# Mutating a nanobody against an antibiotic biosynthesis monooxygenase

The target is an antibiotic biosynthesis monooxygenase from Enterobacterales, possibly one domain of it: MTHPHGMLFVATNVAAEDEADFNQWYDHEHVAERVAIDGFLSGTRYQALDAERKYLGLYETRSLETFTSADYYAAFTRQTPWSVKNLERMITPVHRVCAITQQHGQGSGSHLAVLTL

The starting nanobody, numbered sequentially rather than by an antibody scheme: QVQLQESGGGLVQAGGSLRLSCAASGSTISTKDLGWYRQAPGKEREFVAAIEIDGSPTYADSVKGRFTISRDNAKNTVYLQMNSLKPEDTAVYYCAVLSKRLGEVPYWGQGTQVTVSS

Structure prediction before any mutation:
Amino acid sequence: MTHPHGMLFVATNVAAEDEADFNQWYDHEHVAERVAIDGFLSGTRYQALDAERKYLGLYETRSLETFTSADYYAAFTRQTPWSVKNLERMITPVHRVCAITQQHGQGSGSHLAVLTL
Amino acid sequence: QVQLQESGGGLVQAGGSLRLSCAASGSTISTKDLGWYRQAPGKEREFVAAIEIDGSPTYADSVKGRFTISRDNAKNTVYLQMNSLKPEDTAVYYCAVLSKRLGEVPYWGQGTQVTVSS
Repeated sequence: MTHPHGMLFVATNVAAEDEADFNQWYDHEHVAERVAIDGFLSGTRYQALDAERKYLGLYETRSLETFTSADYYAAFTRQTPWSVKNLERMITPVHRVCAITQQHGQGSGSHLAVLTL
Repeated sequence: QVQLQESGGGLVQAGGSLRLSCAASGSTISTKDLGWYRQAPGKEREFVAAIEIDGSPTYADSVKGRFTISRDNAKNTVYLQMNSLKPEDTAVYYCAVLSKRLGEVPYWGQGTQVTVSS
């Protein structure tokens, strides 16, 4: 058995007056910064059609060990002022560090359903 | 609210040793990852070491083999044993309460100065 890939799931709201800058930051700087950390494989953003939290960032990693690596811990201090500002704007964020233990099918679509059992 | 107080910094000759302590109050550290970071004049703050809840340590390459991070949950304290110190280790050292959630800003201590003379 190979090691399962890891996943970082971040869901949040932001105040309406902050959305324009938040989305500019997330789209143009933040996803790329996360994916540049060794062990991060991809990052994708979603905007909710029907969910408690409007914005979702979803990152795949080489394994769960990515989240306890020196490169991961180093990233805590390499955040730009723009990142610090927007991270603090997050309202009731939910963070999940996960292992992908099963995967069925292939390909991707334009829509994502997230269920917690 | 958690408060972090570092101590044990000072002036030491190259090749010497220091032991830093970080005492936490206002919250238990037993359920938290902890770290040490440092910042030299004119440079960005950099990662030194982290210790997980279960005691598993992680080190930056520059200090591996010379520094040891440890924790004493009963004393609500994290330590950094620094051996074979070099002038390049001169910095203000900060302890931090960390989350595995990179999107959360670490809670930083006030810092303690370490100066290594050649």

Nothing here is measured in a lab, and all structures and binding effects are computational predictions.

Round 1. The binder takes Y59D in CDR2, with K100V and L102R in CDR3. Y59 only grazes target A70, while K100 and L102 both make backbone hydrogen bonds to target Y72. L102 also nestles among the target's R34, Y72, A75 and F76. Predicted binding is flat against the start, which remains the working design. R102 finds no stable partner and V100 makes only glancing contacts, but binder V105 now meets target L87, which may offset some of the loss.

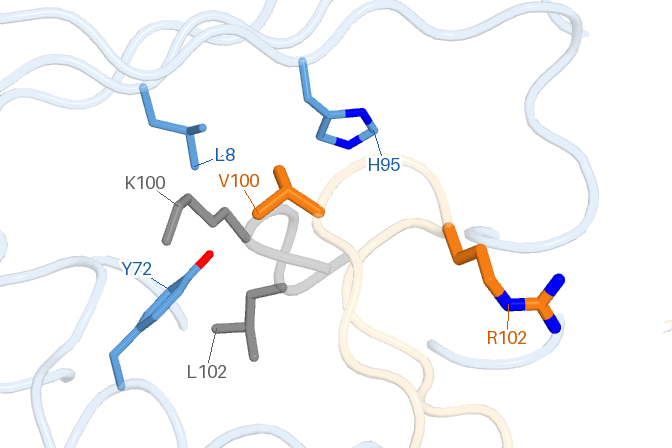
L102R and K100V near target L8, Y72 and H95, with the old binder laid onto the new pose, old side chains gray, new ones orange and target residues blue. Throughout, dashed lines are the polar contacts of just the one model drawn; the description keeps to bonds found in a majority of the models.

Round 2. R101N, L102W and G103Q rewrite three consecutive CDR3 residues. R101 rests on target H95, L102 sits by target Y72 and F76, and G103 skims target R34, L87 and H95. The modelled interaction is essentially unaffected, and the mutations are not kept. W102 settles among the target's F67, Y72, F76 and H95, and binder E104 and V105 reach target L87. Both backbone hydrogen bonds to target Y72 disappear, so gains and losses may cancel.

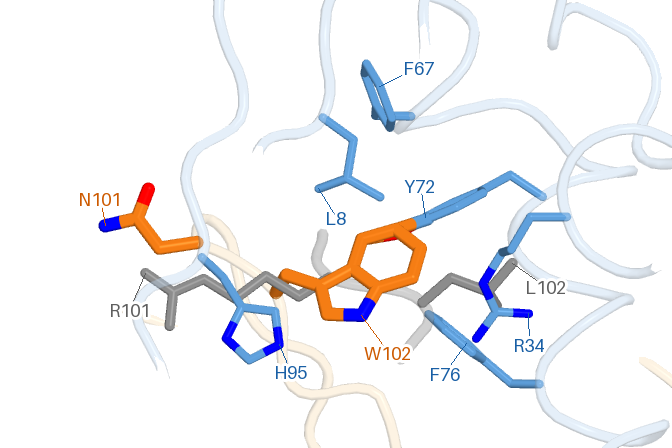
L102W and R101N near target F67, Y72, F76 and H95, with the old binder laid onto the new pose.

Round 3. A50L and T58I put larger hydrophobic side chains in CDR2. A50 touches target Y73, while T58 lies against target A70 and Y73 and hydrogen-bonds to the backbone of target T68. With the pair introduced, predicted affinity falls, so the working design stands. Both new residues still reach target Y73, but isoleucine has no hydroxyl for the hydrogen bond. That is a plausible cost, although the leucine could also contribute.

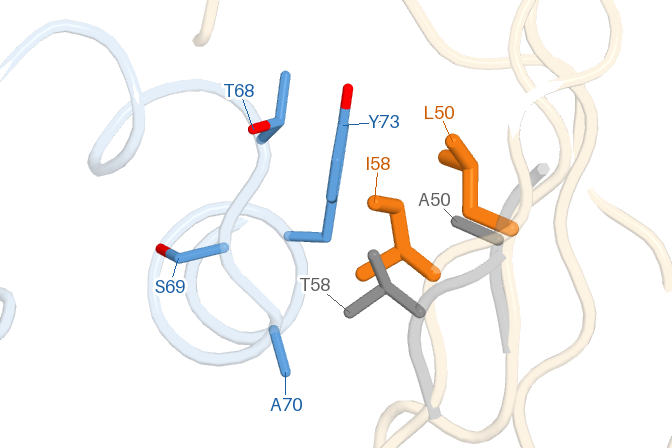
T58I and A50L with target T68, S69, A70 and Y73.

Round 4. E104I replaces a CDR3 glutamate that only brushes target H95. Computed binding remains comparable, and E104 stays. The isoleucine makes similarly faint contact, now with target F76. A side chain so loosely engaged probably gains little from trading charge for hydrophobic bulk.

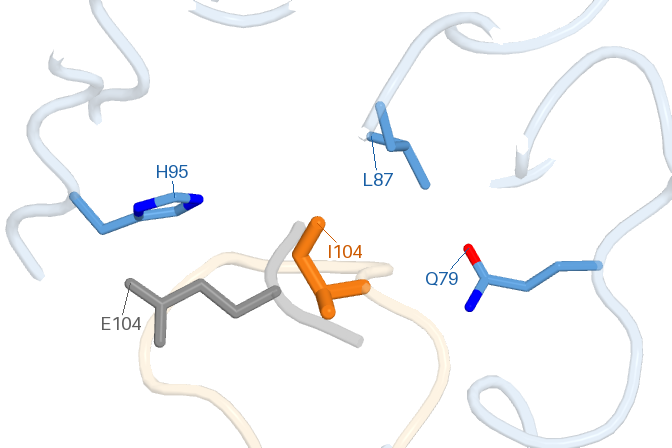
E104I with target Q79, L87 and H95.

Round 5. Y59W, G103N and E104P alter three binder residues on the fringe of the interface. Y59 grazes target A70, and the other two skim the area around target H95. Predicted binding is down, and the set is dropped. The variant cannot be placed reliably on the target, so there are no contacts to explain the result. Losing a flexible glycine beside a new, rigid proline might distort CDR3.

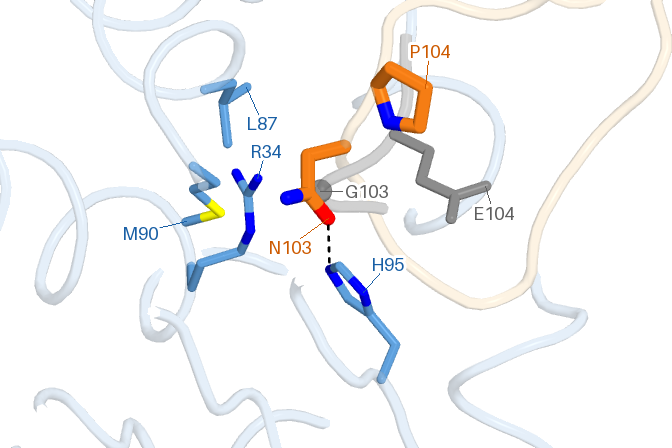
E104P and G103N with target R34, L87, M90 and H95.

Round 6. R101K exchanges one positive side chain for another where CDR3 leans on target H95. The predicted interaction is about the same, and the working design keeps its arginine. Lysine leans on the same histidine, suggesting that either long, flexible side chain can supply this contact.

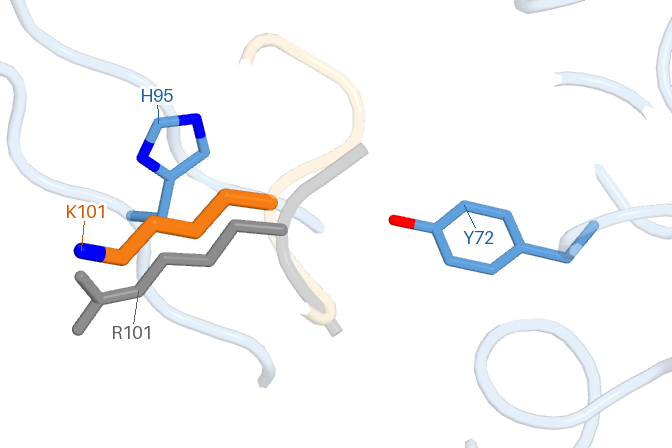
R101K with target Y72 and H95.

Round 7. R101K returns alongside L102A, which trims the leucine lodged among target R34, Y72, A75 and F76. Predicted affinity holds steady, and neither mutation is adopted. K101 retains the arginine's contact with target H95, while A102 moves over to target V10 and M90 and binder V105 finds target V84. The loop appears able to rearrange, which may explain why such different residues are tolerated at position 102.

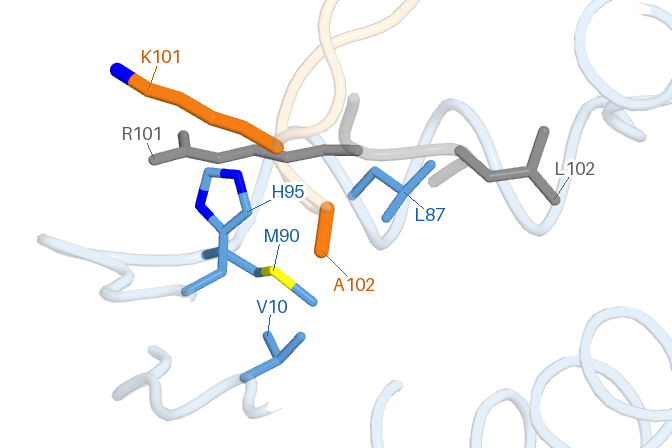
L102A and R101K near target V10, L87, M90 and H95, with the old binder laid onto the new pose.

Round 8. K100I and R101G remove two positive charges from CDR3, where K100 bonds through its backbone to target Y72 and R101 rests on target H95. Predicted binding improves, and this becomes the working design. I100 lies against target H95 and V97, and G101 takes over the backbone hydrogen bond to Y72. Isoleucine plausibly suits this strand surface while glycine gives the loop room to turn, but neither mutation can be credited alone.

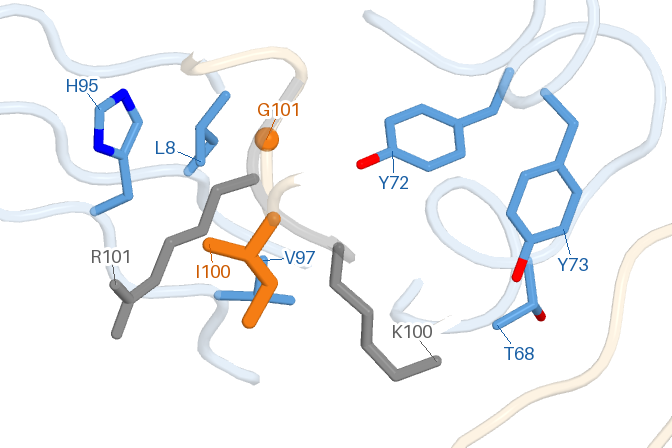
R101G and K100I with target Y72, Y73, H95 and V97.

Round 9. D33V in CDR1 joins E52N and T58I in CDR2. In the working design, D33 hydrogen-bonds to target Y73, E52 touches target T68, and T58 bonds to that residue's backbone. Predicted binding is sharply down, and all three are discarded. No dependable pose emerges. Neither valine nor isoleucine can make the side-chain hydrogen bond of the residue it replaces, which offers a tentative explanation.

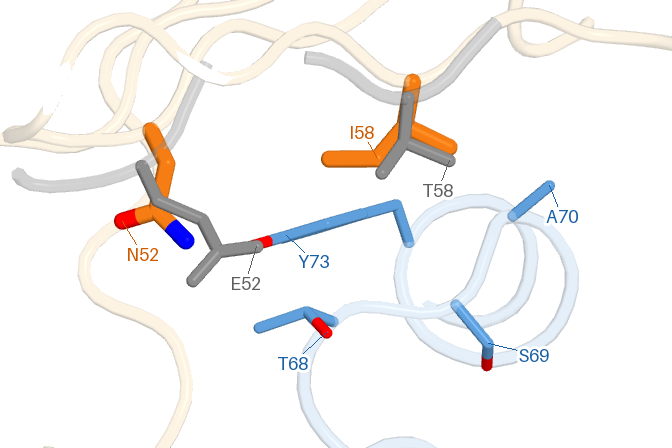
T58I and E52N with target T68, S69, A70 and Y73.

Round 10. L102M changes the CDR3 leucine that contacts target R34, Y72, A75 and F76 and now also makes a backbone hydrogen bond to R34. The modelled interaction benefits, and the mutation is carried forward. Methionine preserves all of those contacts and adds target I37. Its longer, unbranched side chain probably reaches farther into this largely hydrophobic patch.

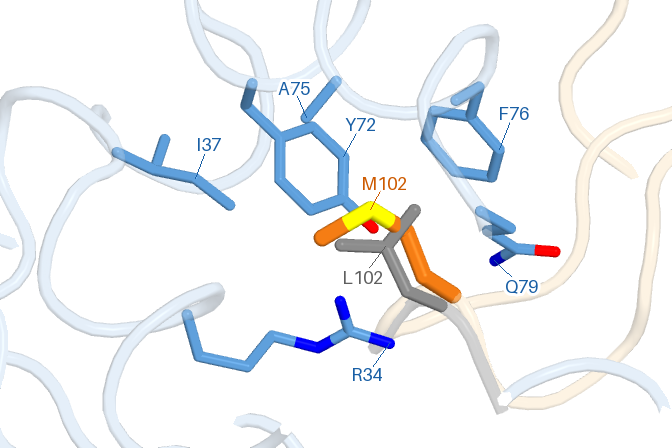
L102M with target R34, I37, Y72, A75 and F76.

Round 11. D33N neutralizes the CDR1 aspartate that hydrogen-bonds to target Y73. With this small substitution, predicted affinity falls steeply, so D33 stays. Asparagine hardly reaches the tyrosine, and binder M102 lets go of target R34, which forms a salt bridge with binder E104 instead. A carboxylate is generally a stronger hydrogen-bond acceptor than an amide, and this pose may depend on that difference.

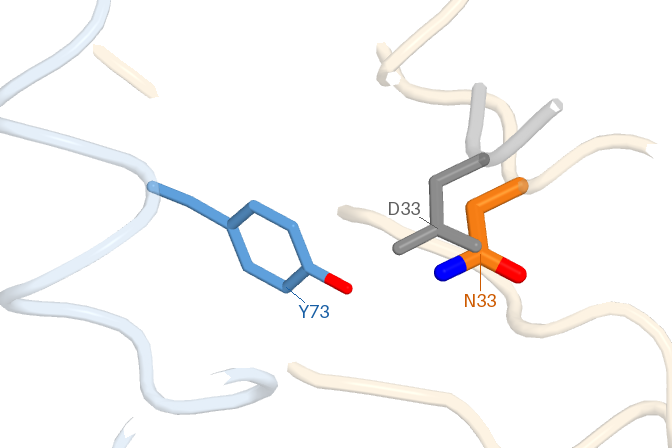
D33N with target Y73.

Round 12. I100F and G101F place two aromatic rings in CDR3, where I100 touches target V97 and the G101 backbone bonds to target Y72. Computed binding deteriorates badly, and the pair is rejected. F100 meets target F67 and takes over the bond to Y72, F101 covers target H95 and V97, and binder V105 leaves target V84. These contacts do not explain so large a drop, though fitting both rings may strain the loop.

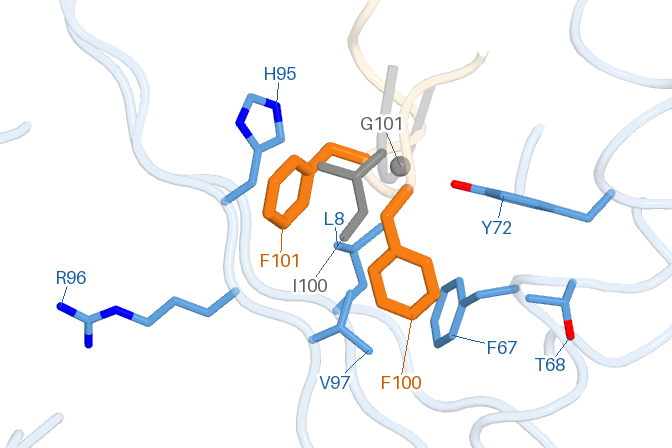
G101F and I100F with target F67, Y72, H95 and V97.

Round 13. T58A shortens the CDR2 threonine that bonds to the backbone of target T68 and touches target A70 and Y73. Predicted binding is far down, and the threonine is retained. Alanine keeps only the Y73 contact. This single mutation shows that the position matters, and since alanine and the earlier isoleucine both lack a hydroxyl, the hydrogen bond is the likeliest reason.

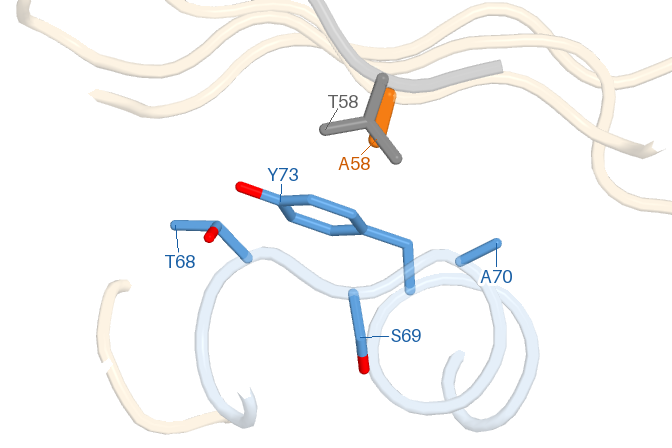
T58A with target T68, S69, A70 and Y73.

Round 14. V105T and P106L alter the end of CDR3, where V105 sits against target V84 and P106 against target F76. The predicted interaction suffers greatly, leaving the working design unchanged. The pose shifts, T105 only grazes target F76, and L106 has no lasting contact. Binder M102 also loses target I37 and A75. The original pair may brace the loop as well as provide hydrophobic contact.

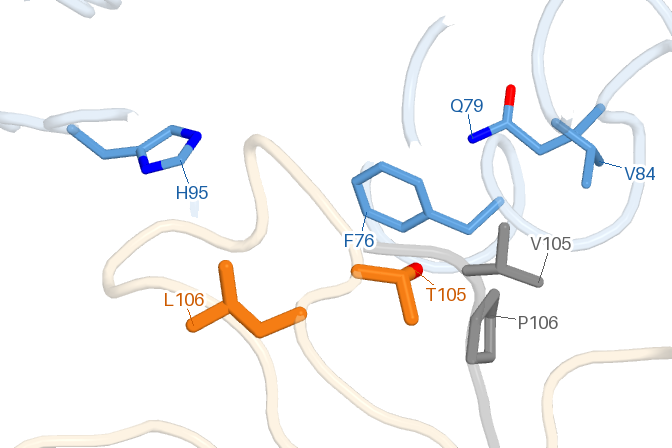
V105T and P106L with target F76, Q79, V84 and H95.

Round 15. G101F comes alone this time, replacing the CDR3 glycine whose backbone bonds to target Y72. Predicted affinity falls a long way, and glycine stays. F101 again covers target H95 and V97, the Y72 bond passes to binder I100, and binder M102 loses its backbone bond to target R34. Arginine, lysine and asparagine are tolerated here in the starting loop, so the trouble may be a rigid ring in the remodelled one.

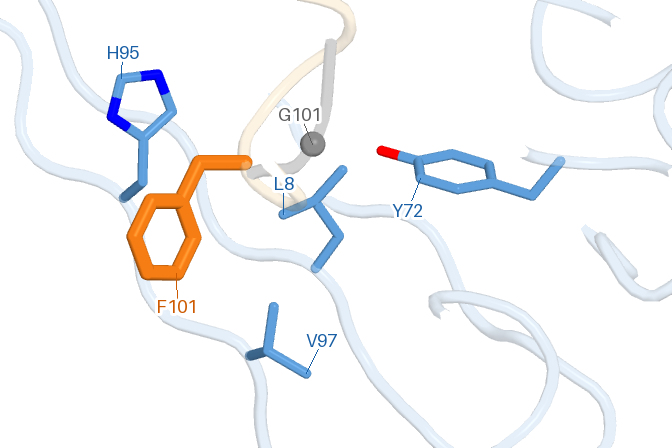
G101F with target L8, Y72, H95 and V97.

Round 16. E52T in CDR2 comes with S99N and E104T in CDR3. E52 rests on target T68, S99 skims target Y72 and F76, and E104 brushes target Q79. Predicted binding improves, and all three enter the working design. The new side chains touch the target only lightly, but the pose shifts. Binder I100 gains target F67, binder T58 gains target S69, and binder R45 makes a backbone hydrogen bond to target T77, while binder D33 loses its bond to target Y73. The benefit probably comes from this reseating and cannot be assigned to one mutation.

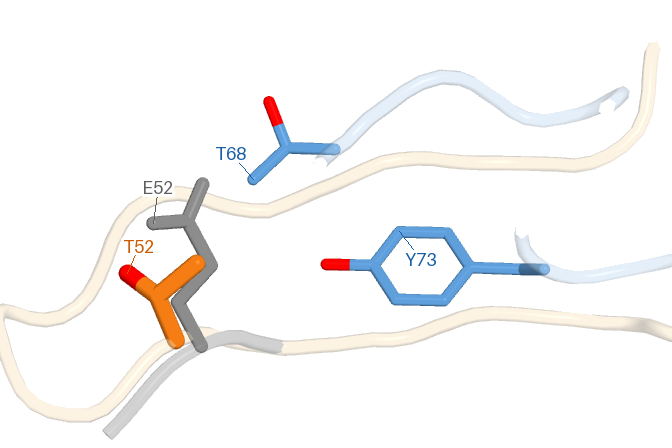
E52T with target T68 and Y73.

Round 17. K32L replaces a CDR1 lysine with no regular target contact, and N99S reverts a CDR3 residue that grazes target F76 and H95. Predicted binding is heavily down, so neither is kept. Neither new residue engages the target, and binder I100 loses its hold on target F67, Y72 and Y73. N99 may help position its neighbor, though K32L could share the blame.

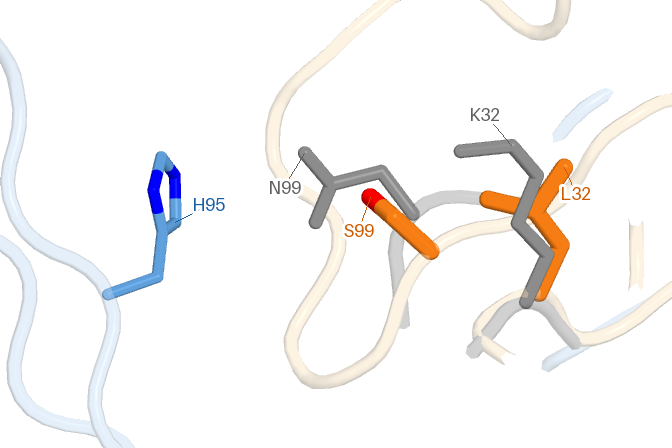
N99S and K32L with target H95.

Round 18. N99L changes only that asparagine, with its faint contacts to target F76 and H95. The modelled interaction suffers severely, and N99 remains. Leucine just brushes F76, the pose moves, and binder I100 again loses target F67 and its backbone bond to target Y72. The bond from binder D33 to target Y73 returns without rescuing the variant. Together with the serine result, this suggests that asparagine supports the shape of the loop.

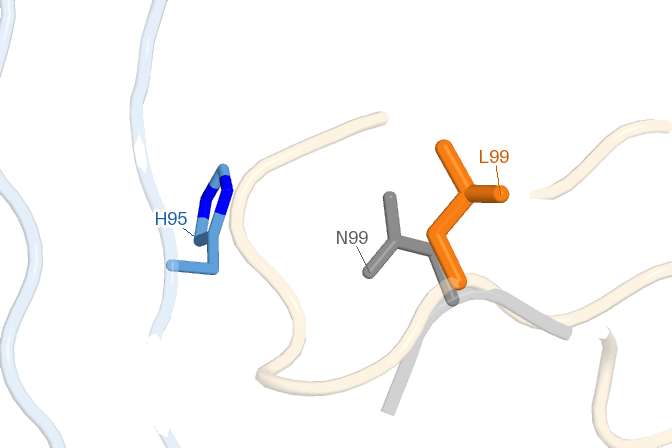
N99L with target H95.

Round 19. T58I and Y59T in CDR2 are combined with G103D in CDR3. T58 bonds to the backbone of target T68, Y59 skims target A70, and the G103 backbone bonds to target Q79. Predicted affinity drops sharply, and the working design stands. D103 gains a salt bridge with target R34 and a hydrogen bond to target Y72. However, I58 cannot keep the threonine's bond, binder I100 leaves target F67, and binder M102 loses its backbone bond to R34. Given the other results at position 58, T58I is a likely culprit, and the effect of G103D alone is unknown.

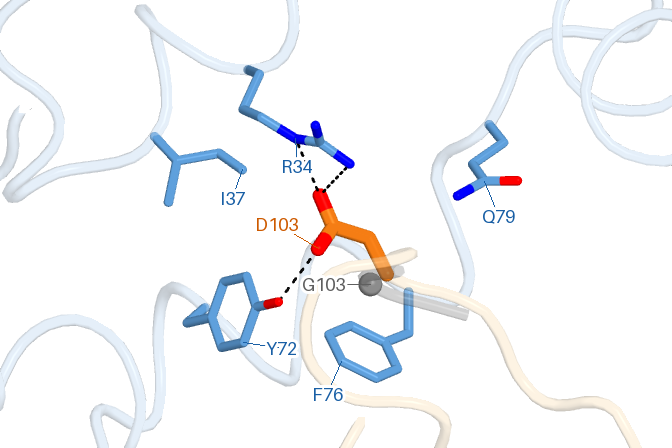
G103D with target R34, I37, Y72, F76 and Q79.

The best design overall is the one from round 16. It carries E52T, S99N, K100I, R101G, L102M and E104T, has a confidently modelled interface, and is predicted to bind far better than the start.

Its sequence: QVQLQESGGGLVQAGGSLRLSCAASGSTISTKDLGWYRQAPGKEREFVAAITIDGSPTYADSVKGRFTISRDNAKNTVYLQMNSLKPEDTAVYYCAVLNIGMGTVPYWGQGTQVTVSS

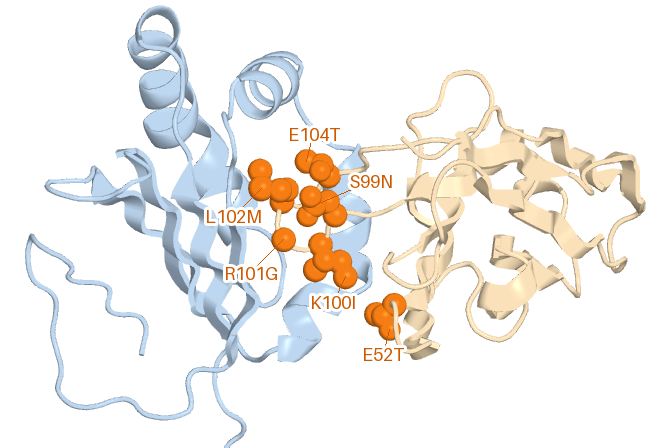
The whole final complex, with the target pale blue, the binder pale orange and side chains that differ from the start as orange spheres.

The predictions favor a binder that covers the target's mostly helical stretch from F67 to T77 with aromatic and hydrophobic side chains. Binder F47, A50, L98 and I100 gather around target Y73, binder L98 and V105 meet target F76, and framework Y37 and W108 lie against target T77. The framework also adds polar links, from Y37 to the backbone of target Y73, from E44 to target R78, and from the R45 backbone to target T77. No round mutates these framework residues, so their roles are read from the model alone.

In the binder's CDR2, the clearest preference is threonine at 58, with its hydroxyl bonded to the backbone of target T68. In CDR3, the predictions favor asparagine at 99, isoleucine at 100, glycine at 101 and a flexible, hydrophobic methionine at 102. In the final pose, that methionine has moved to target V10, M90, P93 and H95 while keeping its backbone bond to target R34.

The predictions argue against removing the binder's hydroxyl at 58, putting leucine at 99 or phenylalanine at 101, or combining V105T with P106L. They also favor keeping D33, although that evidence comes from the earlier pose. Extra contacts alone are a poor guide here, since several variants gain them and still lose predicted affinity.